Client: The target is a DUF3997 domain-containing protein from Bacteroidota: MDKIVVMKTIKFYVSTSLLIALILQSCSSDYTKNLGNGYFYRFEASDLRDIHSENANGGEIPADVVSYDFDDDFIIAKQKPKLPQDPLYDKDYKYNRGDKEFYYWLIVKNENLVLGPLSLEEFNNQKIKYKIPNSLTLK

The starting nanobody, numbered sequentially along its chain, is: QVQLQESGGGLVQAGGSLRLSCAVSGIIDTIALMYWYRQAPGKQRELVAIIRKDGRINYADSAKGRFTISRDNTKNTVYLQMDNLKPEDTAVYYCNAVTPYGTYWGQGTQVTVSS

Computed backbone of the complex, before any changes:
Amino acid sequence: MDKIVVMKTIKFYVSTSLLIALILQSCSSDYTKNLGNGYFYRFEASDLRDIHSENANGGEIPADVVSYDFDDDFIIAKQKPKLPQDPLYDKDYKYNRGDKEFYYWLIVKNENLVLGPLSLEEFNNQKIKYKIPNSLTLK
Amino acid sequence: QVQLQESGGGLVQAGGSLRLSCAVSGIIDTIALMYWYRQAPGKQRELVAIIRKDGRINYADSAKGRFTISRDNTKNTVYLQMDNLKPEDTAVYYCNAVTPYGTYWGQGTQVTVSS
């Protein structure tokens, strides 16, 4: 009787500790990166990489942001759409070339201007228009 | 930095209601996004609702019309009012605070809806 109760208690504790460890492991891999002017990159280990602003007019870049770069004035990003779109976003974004293509985004931080989703050609034209430094690159 | 404590979970019959609370402490003025997530056994964590710093709110389709997220800044607490509960709402519910400097999770509160 007592040994059986102890063994059930030990199995329960070990199972509970494993669940807690799995939860902590998932949460410990989540992070944000400050991008300036209230913008930040959010990484959630399960599959959510996006860009947000803490400001009402700041806008967003929806998942899945696979590459980004930034300086004091600008953010650039490369995105492969994650569909169905998470309902957390303000807009139902449309992807004219489908969801298996890469799309590109440009943020002019001090204007709270978010341009995207863009084709690579459109993105290159916008980089010229806004004089995005050559030091900002996407992988 | 930011600490979160959920409460208000429990056992309820289908059709019933629960109100979850997420008490927030620490450096709260940097919080850009507050979420409610849930995770049922053997399933991936899923979004339920979000409230932004400016008060804008979004819901998952599963929550629309039944759940209401709200915030009381005088109590530093975010709420999830859950009405017309269904057995498929059974899960651990988590609040999550997202800041430019990090993300923070509570430990979760269990919600069990019996048929």

Consultant: Every structure and change in binding here comes from computational prediction, not from laboratory measurement.

Client: What does A32S do in the binder's CDR1?

Consultant: The modelled interface deteriorates. In the parent, Ala32 rests against the target's Phe40 and Glu54. Serine adds a hydroxyl that may be unwelcome beside an aromatic ring, but the candidate's position on the target is uncertain, so its contacts cannot be read.

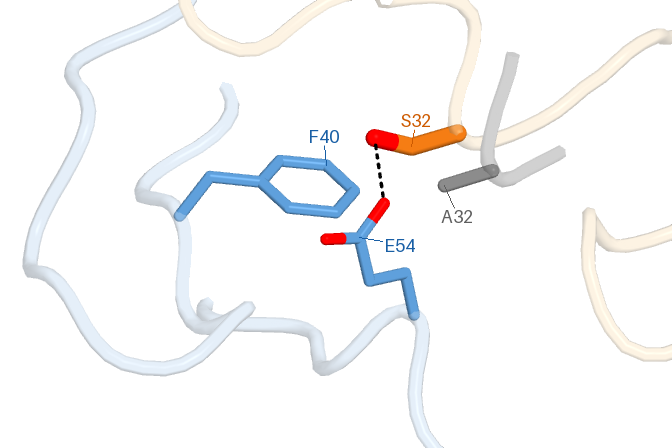
A32S beside target Phe40 and Glu54, with the old side chain gray, the new one orange and target residues blue. Only one of the repeated predictions is pictured each time, with dashes for its possible hydrogen bonds; the text counts only contacts that most of the models share.

Client: And Y35D, also in CDR1?

Consultant: That is a predicted loss, with no reliable bound arrangement. Tyr35 hydrogen-bonds to the target's Arg42 and lies against both it and Leu88. Aspartate might seem a natural partner for arginine, but it probably lacks the reach and broad surface of tyrosine.

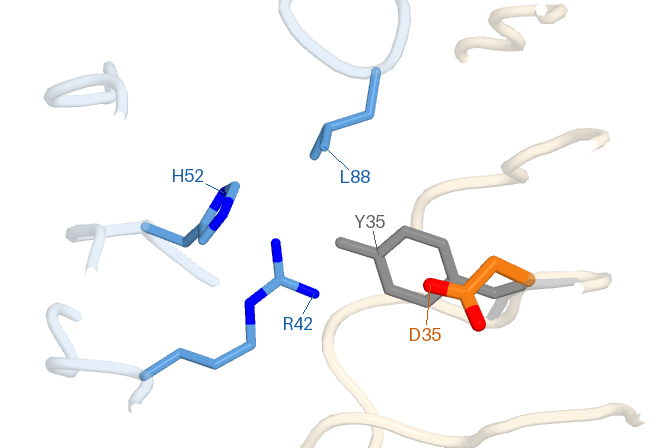
Y35D with target Arg42, His52 and Leu88.

Client: How does L33R fare?

Consultant: This candidate is less likely to bind, by the model. Leu33 of CDR1 sits against the target's His52, while the arginine version has no dependable placement. A long, charged side chain may fit poorly where a hydrophobic one meets a ring.

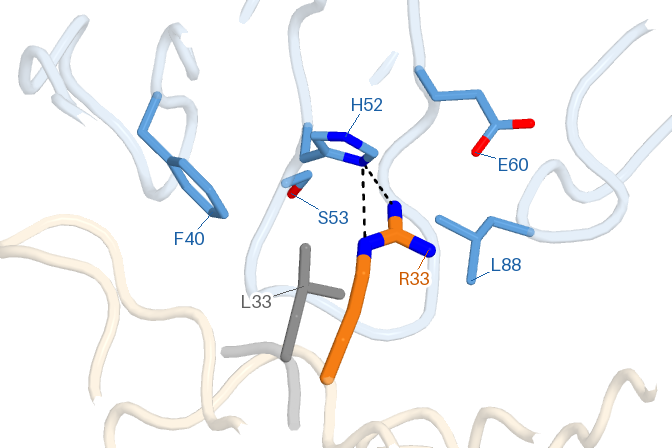
L33R with target residues including Phe40, His52 and Glu60.

Client: What about I50F in CDR2?

Consultant: A predicted loss. Ile50 makes a nonpolar contact with Leu88 in a target loop. Phenylalanine is also hydrophobic, but its rigid ring could be too bulky here. That is tentative, since the model cannot place this candidate with confidence.

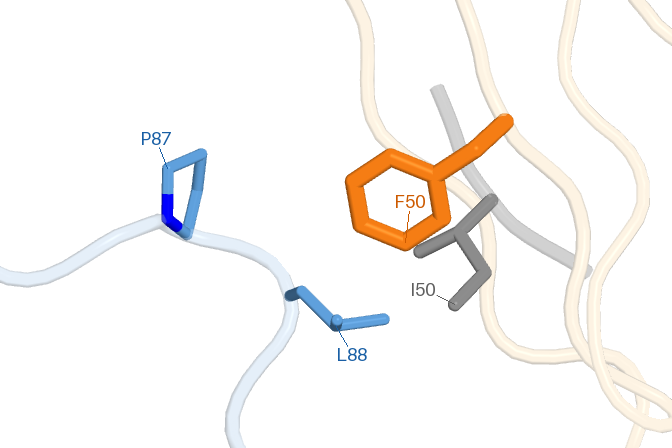
I50F near target Pro87 and Leu88.

Client: In CDR3, what happens with T103H?

Consultant: The modelled interface deteriorates. Thr103 only grazes the target's Asp30, Tyr31 and Thr32. Histidine's polar ring may be an awkward fit there, though the complex is too uncertain to show what it touches.

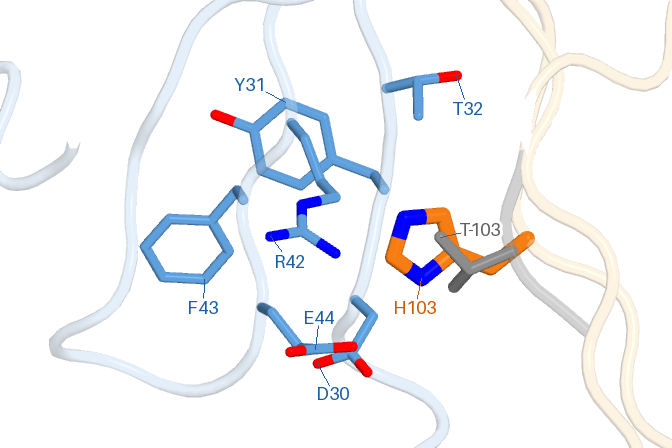
T103H with target Asp30 to Thr32 and Arg42 to Glu44.

Client: What does Y35H give?

Consultant: By the model, it is less likely to bind, and its placement is unresolved. Histidine keeps a ring and can hydrogen-bond, but is shorter than tyrosine. Together with the aspartate result, this suggests that spanning the target's Arg42 and Leu88 takes a larger side chain. The starting design remains the parent.

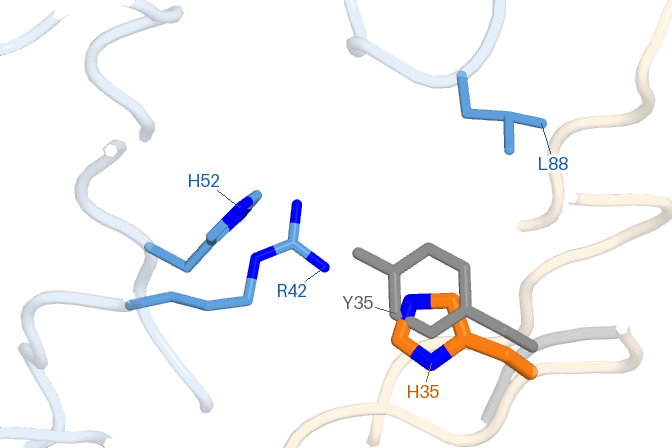
Y35H with target Arg42, His52 and Leu88.

Client: And G102F in CDR3?

Consultant: Predicted binding is about the same, so it is not carried forward. Glycine and phenylalanine both hydrogen-bond to the target's Thr32 through their backbone, which may be why such different residues are tolerated. The ring adds no steady contact, and the binder's Tyr35 loses touch with target Leu88.

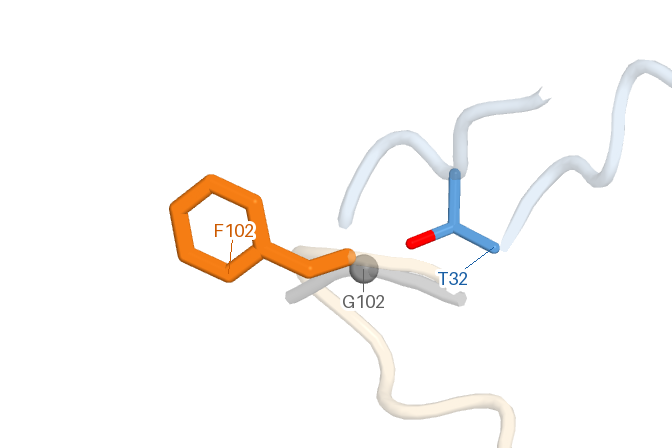
G102F beside target Thr32.

Client: How about T103I?

Consultant: The modelled interface improves, and this candidate becomes the parent. Where threonine only brushed the target's Asp30, Tyr31 and Thr32, isoleucine settles against all three and reaches Arg42. Even charged residues have nonpolar carbons to lean on, and a branched hydrocarbon seems to suit them better than threonine or histidine does.

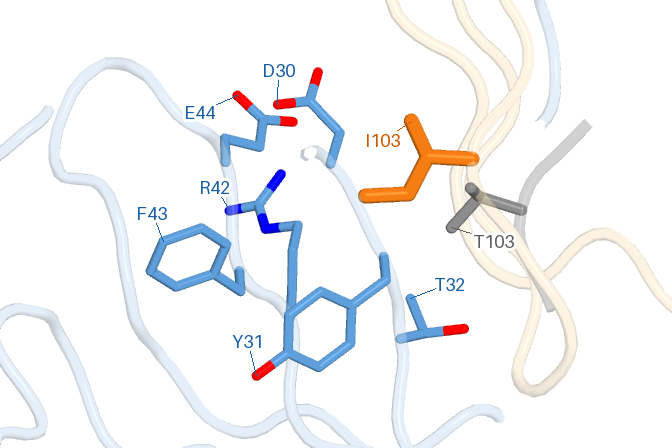
T103I with target Asp30 to Thr32 and Arg42 to Glu44.

Client: What follows from I28T in CDR1?

Consultant: The modelled interface is essentially unchanged, and the parent stays. Neither isoleucine nor threonine makes lasting contact with the target here, so the shift in polarity presumably has little to act on.

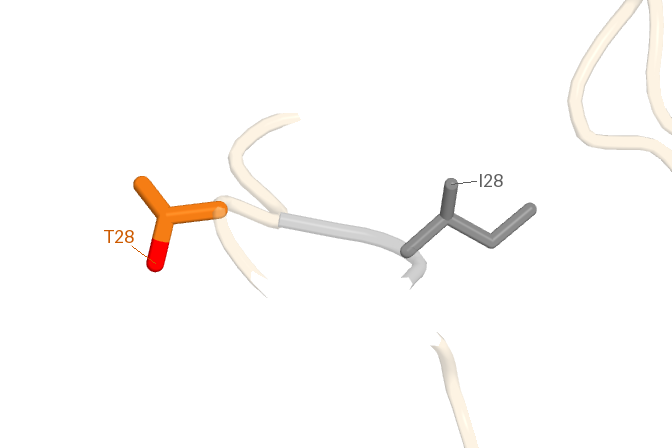
I28T, with the old binder laid onto the new pose and no target residue close enough to draw.

Client: What is the effect of I50L?

Consultant: It is a predicted gain, and joins T103I in the parent. Both isoleucine and leucine lie against the target's Leu88, so the contacts alone do not explain it. Leucine branches farther from the backbone and may nestle better than isoleucine, without the bulk of phenylalanine.

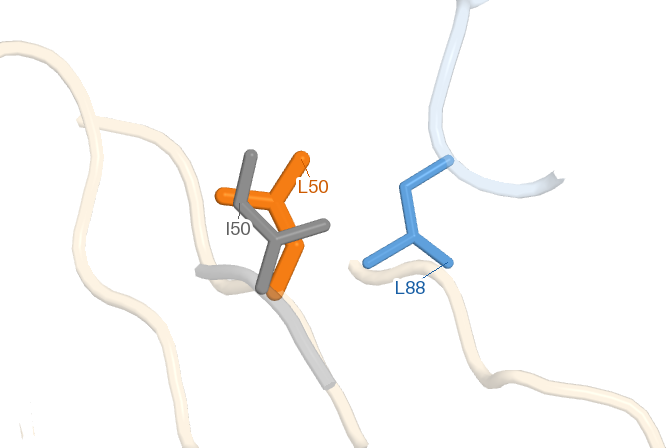
I50L beside target Leu88.

Client: And A32N on that parent?

Consultant: The predicted loss is large, and the mutation is dropped. Asparagine keeps alanine's contacts with the target's Phe40 and Glu54, and even adds a hydrogen bond to Glu54. Since serine also fared worse, this spot seems to prefer something small and nonpolar. An extra hydrogen bond need not repay the cost of fitting a polar group into it.

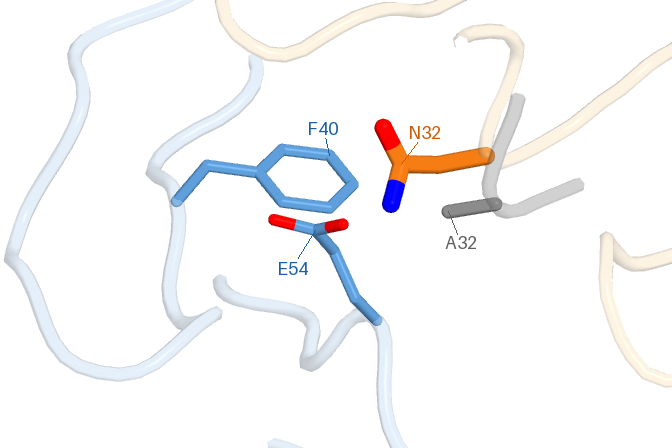
A32N with target Phe40 and Glu54.

Client: How does N58R in CDR2 turn out?

Consultant: This candidate is more likely to bind, by the model, and takes over as the parent. Arginine retains asparagine's contact with the target's Leu88 and adds a salt bridge to Asp90. Its long stem and positive tip plausibly suit a loop offering both hydrophobic surface and negative charge. Elsewhere, binder Leu33 gains contact with target Phe40, while binder Arg52 gives up its hydrogen bond to the Leu88 backbone.

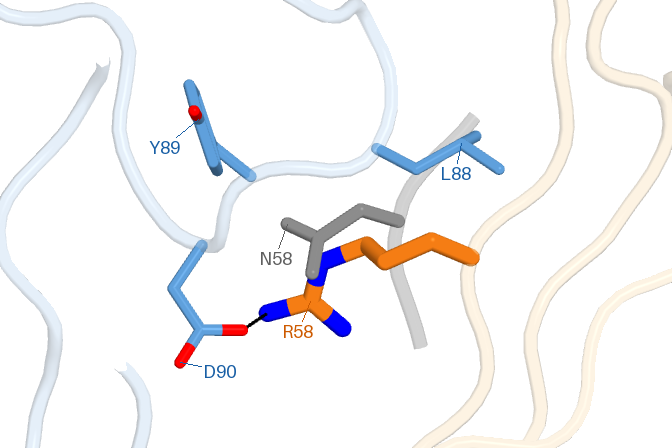
N58R with target Leu88, Tyr89 and Asp90.

Client: What about K53V, in the same loop?

Consultant: The modelled interface deteriorates sharply, so lysine stays. Lys53 forms a salt bridge with the target's Glu54, whereas valine merely touches it. Leaving that acid without its charged partner is the likely cost, and a new hydrogen bond from binder Arg56 to the backbone of target Gly58 does not make up for it.

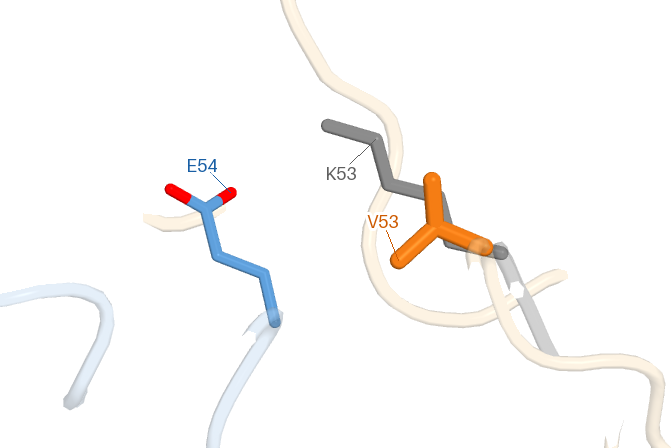
K53V beside target Glu54.

Client: What does I103P do?

Consultant: It brings a predicted loss, and the parent keeps isoleucine. Proline still meets the target's Asp30 and Tyr31 but no longer Thr32 or Arg42. Binder Val98 also loses Arg42, although binder Arg58 gains a hydrogen bond to the backbone of target Pro87. Proline's compact ring probably covers too little of this patch, and may constrain the backbone too.

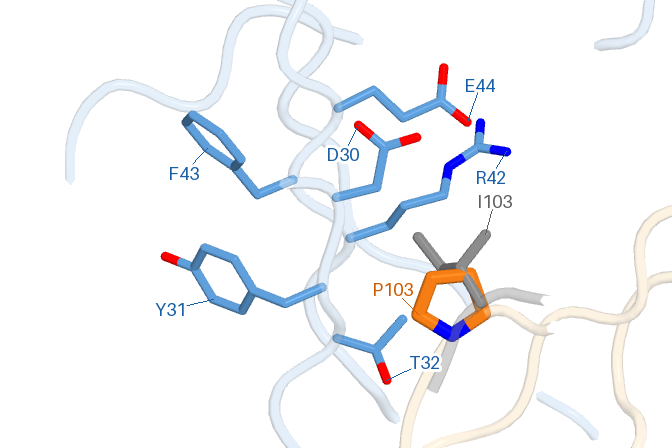
I103P with target Asp30 to Thr32 and Arg42 to Glu44.

Client: And V98L in CDR3?

Consultant: There is no clear predicted change, so valine remains. Leucine keeps valine's contacts with the target's Phe40 and Arg42 and extends to His52, but binder Tyr35 loses its hydrogen bond to Arg42. The two effects may roughly cancel.

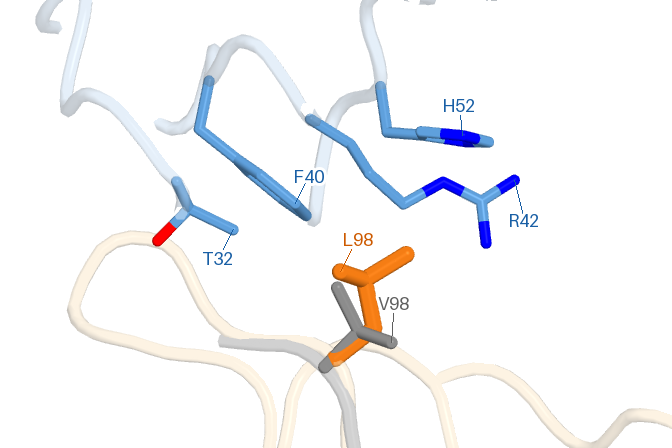
V98L with target Thr32, Phe40, Arg42 and His52.

Client: Which design is best overall?

Consultant: The one carrying T103I, I50L and N58R. By the model, it is far more likely to bind than the starting nanobody, and its interface is confidently predicted. Its sequence is: QVQLQESGGGLVQAGGSLRLSCAVSGIIDTIALMYWYRQAPGKQRELVALIRKDGRIRYADSAKGRFTISRDNTKNTVYLQMDNLKPEDTAVYYCNAVTPYGIYWGQGTQVTVSS

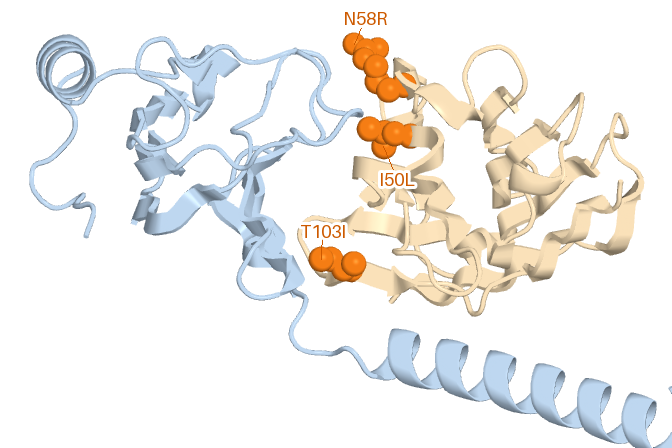
The whole final complex, with the target pale blue, the binder pale orange and the side chains that differ from the start as orange spheres.

Client: What does this target want from a binder?

Consultant: The predictions favor positive charge in CDR2, facing the target's acidic loops. Binder Lys53 pairs with Glu54, Arg52 with Glu60 and Asp90, and Arg56 and Arg58 with Asp90, though only positions 53 and 58 are probed by mutation.

They also favor hydrophobic side chains of the right shape. Binder Leu47, Leu50 and Tyr35 gather around target Leu88, with the tyrosine also hydrogen-bonding to Arg42. Binder Ala32, Leu33, Val98 and Pro100 cover target Phe40. CDR3 holds target Thr32 through backbone hydrogen bonds from residues 99 to 102, while Ile103 fills the adjoining patch up to Arg42.

The changes to avoid, on these predictions, are polar replacements for Ala32, arginine at 33, shorter polar residues at 35, phenylalanine at 50, removing the charge at 53, and histidine or proline at 103. Positions 28, 98 and 102 tolerate the replacements tried, but show no predicted gain from them.